The target is a GAF domain-containing protein from Cyanophyceae, possibly just one domain of it: MLEQVCEETEWEYGEVWLPKTDTILELDPAWYISSQVRTNRQVAWAQFRYCSENFILHLGEGLPGRVWETQTSEWIADVSTQPESYFLRNQIAKAFGAKAGFGMLVSERNVQAIFVFFMSKIQKRDMELIATTTTILKDFR

The starting design is an 84-residue minibinder: GDYLIRLVRKMMALLREAVSEGESPAEEVIRLGQRVLDEIEKELEEDDDDDDEEERAVLQAFKVALKVKLRRLAQRLESLRRRQ

Predicted starting complex, target first:
């Protein structure tokens, strides 16, 4: 799912957050960097991922936590300029070039996953990109 | 400049191993990690006029990441001790 999104859209990096309790999200080991970005961007995304490992978010905390709490997708045009209280990894994003970000929840039965994607450019909410991303993620049963 | 960044990368690699390995090296790694964190904070406080904005951004990112990794290692160590 992450691979298909990043290879078929403009998203450069994808990750997954999973609820571990009623109030805690953990960053899942699954992640992906688009093969279409240049080598220096792949290195930067690997560093972004490395710095992100071991993060835990609470319900309502950060982009993934708010998506989980509201059950509604969220777009941020530039995560690197957000205050830490709004995007906890703002300094990591600034260092390694994460800009536009999008989070959405996918539910199947009793399993919820919050998918988060980033690109290295600032971008306003893009409804066509959201629709394509949503279709890819929800076509998997 | 570059030396501190390389030291921090090395420290973060050691933390990754310690989280997966066991309890005795974890205590030493936590103490070393705290010292490295103190050095990062000292460097960030000293001087901002020098326009090393990219290097400062990387140090800030590593500060955040190191804090998270140390917290997770400390939590894992406490959990292991409770099972003993």

The site comprises the target's helical residues Gln47, Tyr50, Cys51, Gln91, Ile92, Ala95 and Phe96, and its loop residues Glu53, Asn54 and Phe55. The binder meets it with helices 1 and 3. All structures and effects described here come from computation, with nothing measured by experiment. Each mutation is made in the binder, on the best design so far.

## Mutant 1: A57F

What does an aromatic ring do in helix 3, through A57F?

Result: The mutant scores far below the starting design. Ala57 rests against the target's Ala95, whereas with Phe57 no reliable complex is predicted. The rigid ring may be hard to accommodate there.

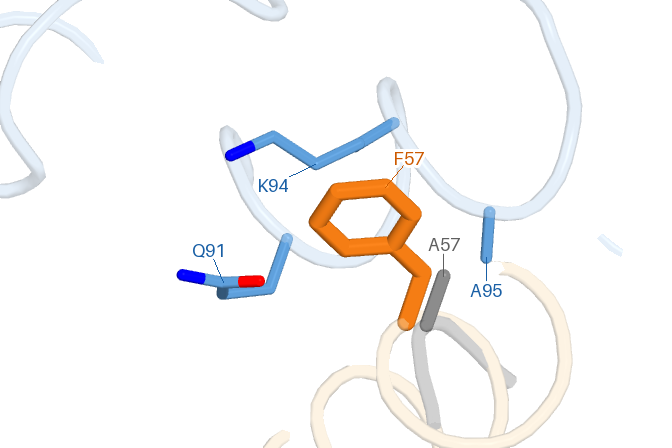
A57F laid onto the earlier pose, with the old side chain gray, the new one orange and target Gln91, Lys94 and Ala95 blue. In every panel, a dashed line is a polar contact in that particular model; the text follows the consensus of the predictions, so the two can differ.

## Mutant 2: R16K

Does it matter which positive side chain helix 1 presents, as R16K asks?

Result: The mutant scores about level with the starting design. Arg16 lies against target Tyr50 and forms a salt bridge with Glu53. Lys16 keeps only the bridge, suggesting that the Tyr50 contact is dispensable here.

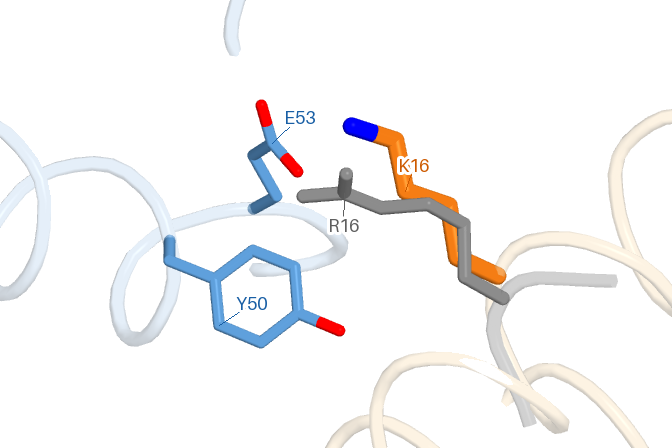
R16K with target Tyr50 and Glu53.

## Mutant 3: A57D

How does a negative charge fare in helix 3, with A57D?

Result: By the model, binding is about as likely as before. Asp57 keeps alanine's contact with target Ala95 and adds packing and a salt bridge with Lys94. The bridge brings no clear gain, perhaps because water competes for both charges.

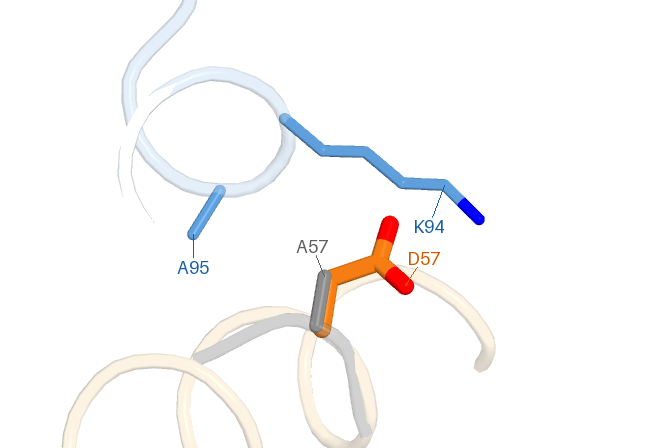
A57D with target Lys94 and Ala95.

## Mutant 4: A65V

What follows from adding two methyl groups in helix 3, with A65V?

Result: The mutant is far less likely to bind, by the model. Ala65 sits against target Cys51, and the valine version has no dependable predicted arrangement. The helix probably lies too close to the target for a larger side chain.

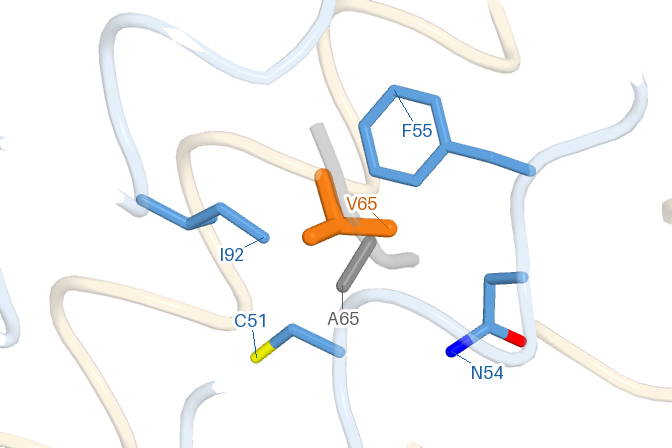
A65V with target Cys51, Asn54, Phe55 and Ile92.

## Mutant 5: A57Q

How does a flexible, neutral amide compare at position 57, in A57Q?

Result: It scores much the same as the starting design. Gln57 touches target Lys94 as well as Ala95, without a salt bridge. The position seems to accept polar side chains without rewarding them, so Ala57 stays.

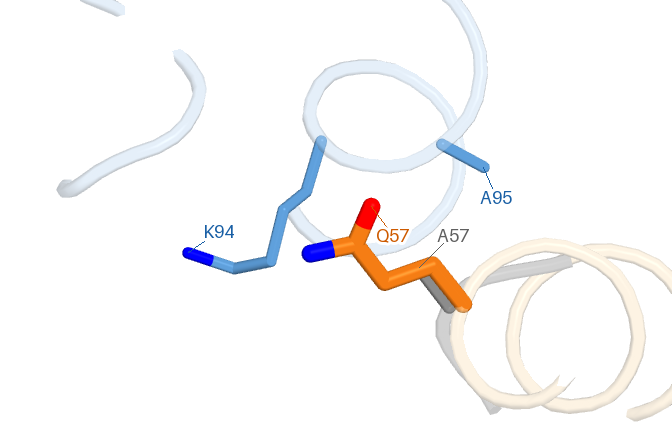
A57Q with target Lys94 and Ala95.

## Mutant 6: K69R

What happens when K69R exchanges one positive residue for another in helix 3?

Result: The mutant scores above the starting design and becomes the best design so far. Lys69 hydrogen-bonds to the target backbone at Tyr50 and Glu53, and both bonds to and lies against Asn54. Arg69 keeps the Tyr50 and Asn54 interactions but engages Glu53 through a salt bridge instead. Its broad guanidinium group plausibly serves these neighbours together.

The gain comes despite losses elsewhere: the binder's Met12 gives up its backbone hydrogen bond to target Tyr50, Phe62 its contact with Phe96, and Arg72 its packing against Asn54. K69R is carried forward.

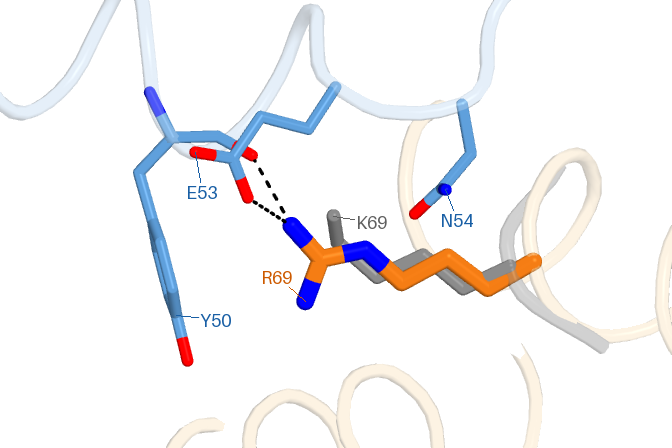
K69R with target Tyr50, Glu53 and Asn54.

## Mutant 7: M12I

What does a branched side chain do in helix 1, through M12I?

Result: Binding becomes less likely, by the model. Ile12 touches target Tyr50 just as methionine does. The binder's Ala13 loses its backbone hydrogen bond to Tyr50, while Ala61 gains contact with target Phe96 and Phe62 with Tyr50. These shifts do not clearly explain the drop, though branching next to the backbone may suit this helix poorly.

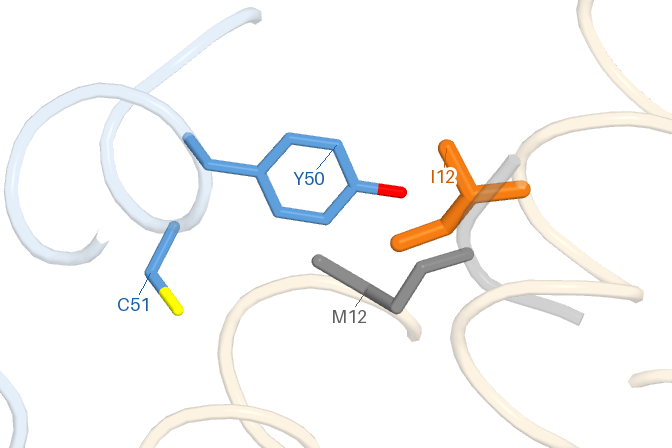
M12I with target Tyr50 and Cys51.

## Mutant 8: Q75Y

How does the design respond to Q75Y, farther along helix 3?

Result: The mutant scores on a par with the best design so far. Neither glutamine nor tyrosine makes lasting contact with the target, so the position appears to lie outside the interface.

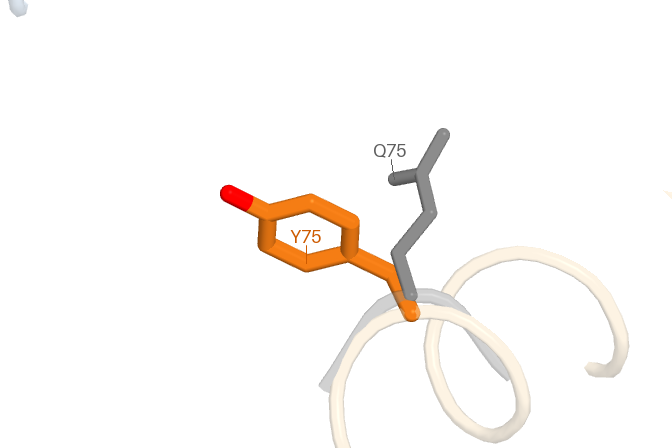
Q75Y, with no target residue near enough to be drawn.

## Mutant 9: A61I

What comes of more hydrophobic bulk in helix 3, with A61I?

Result: This mutant falls far below the best design so far. Ala61 nestles against target Ile92, but with Ile61 the model cannot place the binder reliably. A hydrophobic neighbour need not mean spare room, and alanine probably fills the available space.

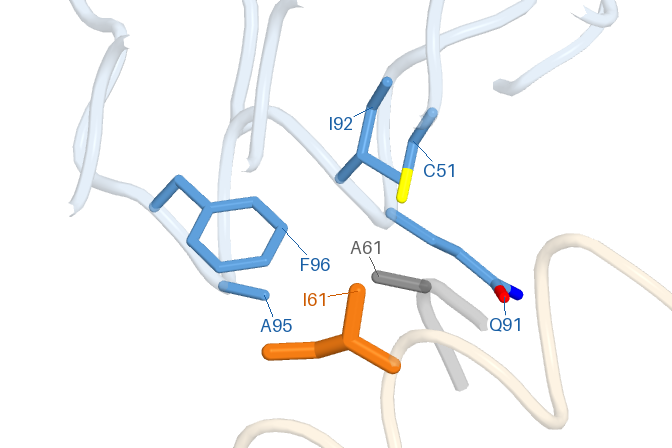
A61I with target Cys51, Gln91, Ile92, Ala95 and Phe96.

## Mutant 10: M12F

How does an aromatic ring compare with methionine in helix 1, in M12F?

Result: The modelled likelihood of binding is about unchanged. Phe12 keeps the contact with target Tyr50, which the binder's Phe62 now also touches. Binder Ala13 loses its hydrogen bond to Tyr50, and Arg16 loses both its Tyr50 contact and its bridge to Glu53. The new packing may offset these losses. Since Ala13's bond disappears with both isoleucine and phenylalanine, that loss alone cannot explain their different outcomes.

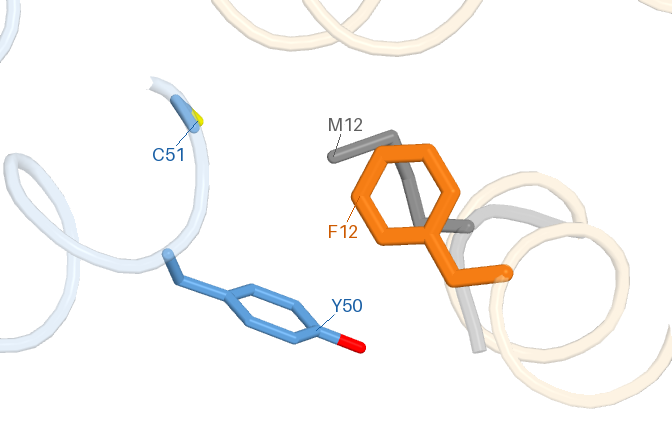
M12F with target Tyr50 and Cys51.

## Mutant 11: A65Y

What does a ring with a hydroxyl group do at position 65, in A65Y?

Result: The mutant scores far below the best design so far. Alanine's contact with target Cys51 gives way to an uncertain complex. As with valine, crowding is the likely cause.

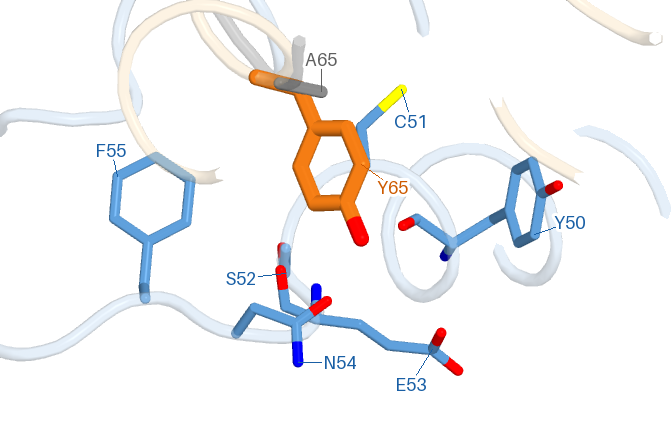
A65Y laid onto the earlier pose, with the target's stretch from Tyr50 to Phe55.

## Mutant 12: R69V

What happens when R69V makes position 69 short and nonpolar?

Result: By the model, the mutant is much less likely to bind, and no convincing complex emerges. Valine's side chain can supply neither arginine's hydrogen bonds to target Tyr50 and Asn54 nor its salt bridge to Glu53, which probably help anchor the helix.

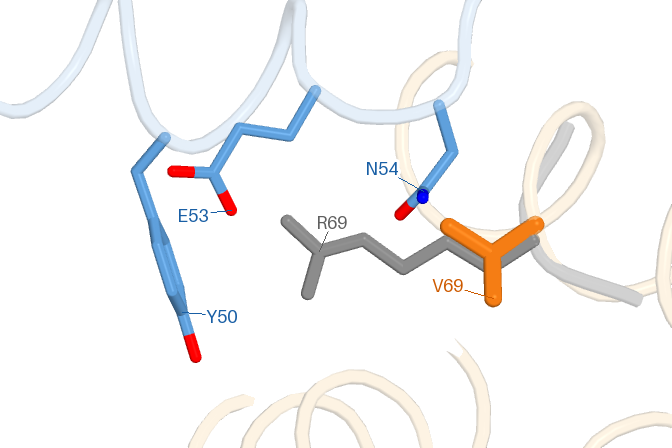
R69V laid onto the earlier pose, with target Tyr50, Glu53 and Asn54.

## Mutant 13: A65L

How does leucine, a good helix former, fare in A65L?

Result: It scores far below the best design so far. With leucine replacing the methyl group beside target Cys51, the binder again has no reliable placement. Valine, tyrosine and leucine differ in shape but are all larger than alanine, which points to size as the limit.

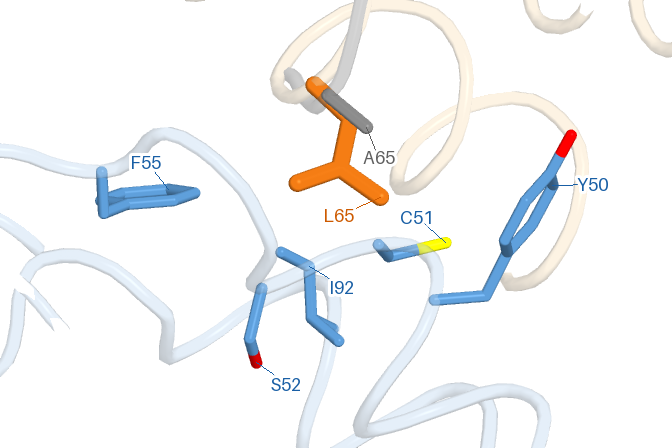
A65L laid onto the earlier pose, with target Tyr50, Cys51, Ser52, Phe55 and Ile92.

## Mutant 14: R69M

What does a long, uncharged side chain do at position 69, in R69M?

Result: The model finds binding far less likely. Met69 still lies against target Asn54, but arginine's hydrogen bonds and its bridge to Glu53 are gone. Together with valine, this suggests that length is not enough and that the charged, hydrogen-bonding tip matters.

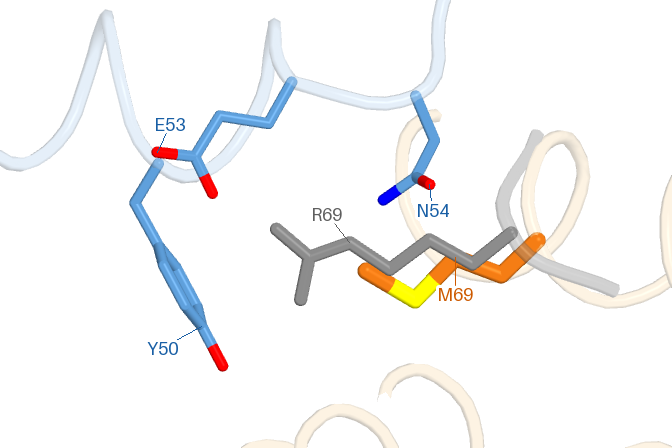
R69M with target Tyr50, Glu53 and Asn54.

## Mutant 15: Q60F

What follows when Q60F trades an amide for a ring in helix 3?

Result: The mutant lands far below the best design so far. Gln60 lies against target Gln91, while Phe60 leaves the complex poorly defined. A stiff, nonpolar ring may be a poor partner for that polar neighbour.

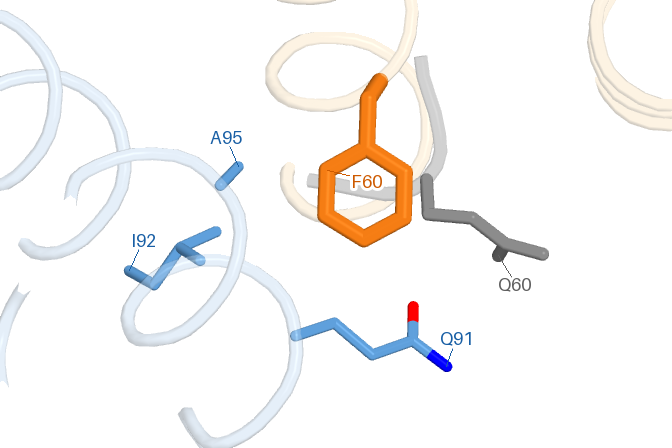
Q60F with target Gln91, Ile92 and Ala95.

## Mutant 16: R72K

What does a slimmer positive side chain do in helix 3, through R72K?

Result: The mutant is more likely to bind, by the model, and becomes the best design so far. Arg72 hydrogen-bonds to the backbone of target Asn54 and touches Ile56, whereas Lys72 simply rests against Asn54. The binder's Arg69 also loses its hydrogen bond and packing with Asn54. The contacts do not explain the gain, although lysine may fit more easily beside this loop. R72K is carried forward alongside K69R.

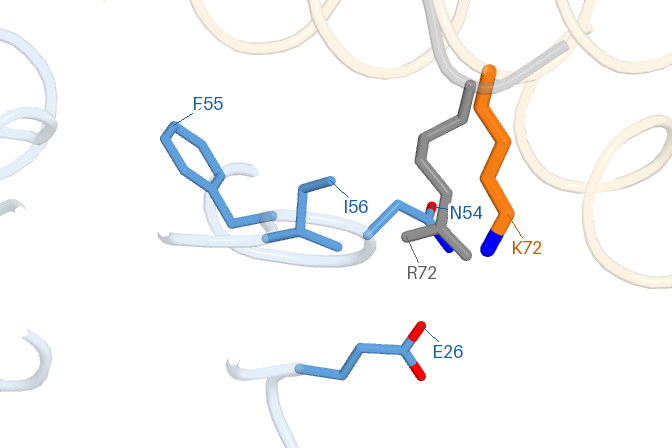
R72K with target Glu26, Asn54, Phe55 and Ile56.

## Mutant 17: V68A

What is the effect of trimming a helix 3 side chain, with V68A?

Result: It scores below the best design so far. Ala68 touches target Asn54 and Phe55 as valine does, but presumably fills the space less well. Contacts also shift around target Tyr50: the binder's Ala13 and Arg69 lose hydrogen bonds to it and Arg16 loses its packing, while Arg9 and Phe62 come into contact. Binder Val64 gains a contact with target Gln91. Val68 stays.

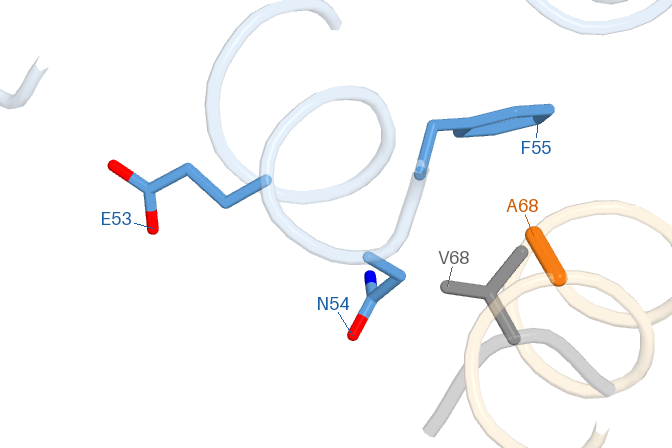
V68A with target Glu53, Asn54 and Phe55.

## What this target wants from a binder

The best design overall carries K69R and R72K, scores above the starting design and has a confidently predicted interface: GDYLIRLVRKMMALLREAVSEGESPAEEVIRLGQRVLDEIEKELEEDDDDDDEEERAVLQAFKVALKVRLRKLAQRLESLRRRQ

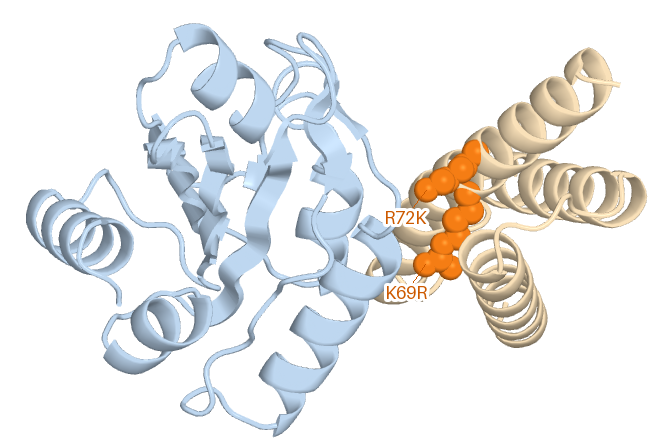
The final complex, with the target pale blue, the binder pale orange and the side chains that differ from the start as orange spheres.

The predictions favor a close-fitting helix 3, with alanine at binder positions 61 and 65 against target Ile92 and Cys51, and valine rather than alanine at 68 against Asn54 and Phe55. The binder's Val58, Phe62 and Val64 touch target Phe96, Cys51 and Phe55 respectively, but their importance is untested.

Near the target's loop, the predictions favor arginine at binder position 69, bonding to the Tyr50 backbone and pairing with Glu53, and lysine at 72 beside Asn54. In helix 1, methionine or phenylalanine serves at 12 against target Tyr50, and arginine or lysine at 16 opposite Glu53. Position 57 accepts alanine, aspartate or glutamine, and 75 takes glutamine or tyrosine alike.

By the model, the changes to avoid are added bulk at 61 or 65, phenylalanine at 57 or 60, a nonpolar residue at 69 and, less severely, isoleucine at 12 or alanine at 68.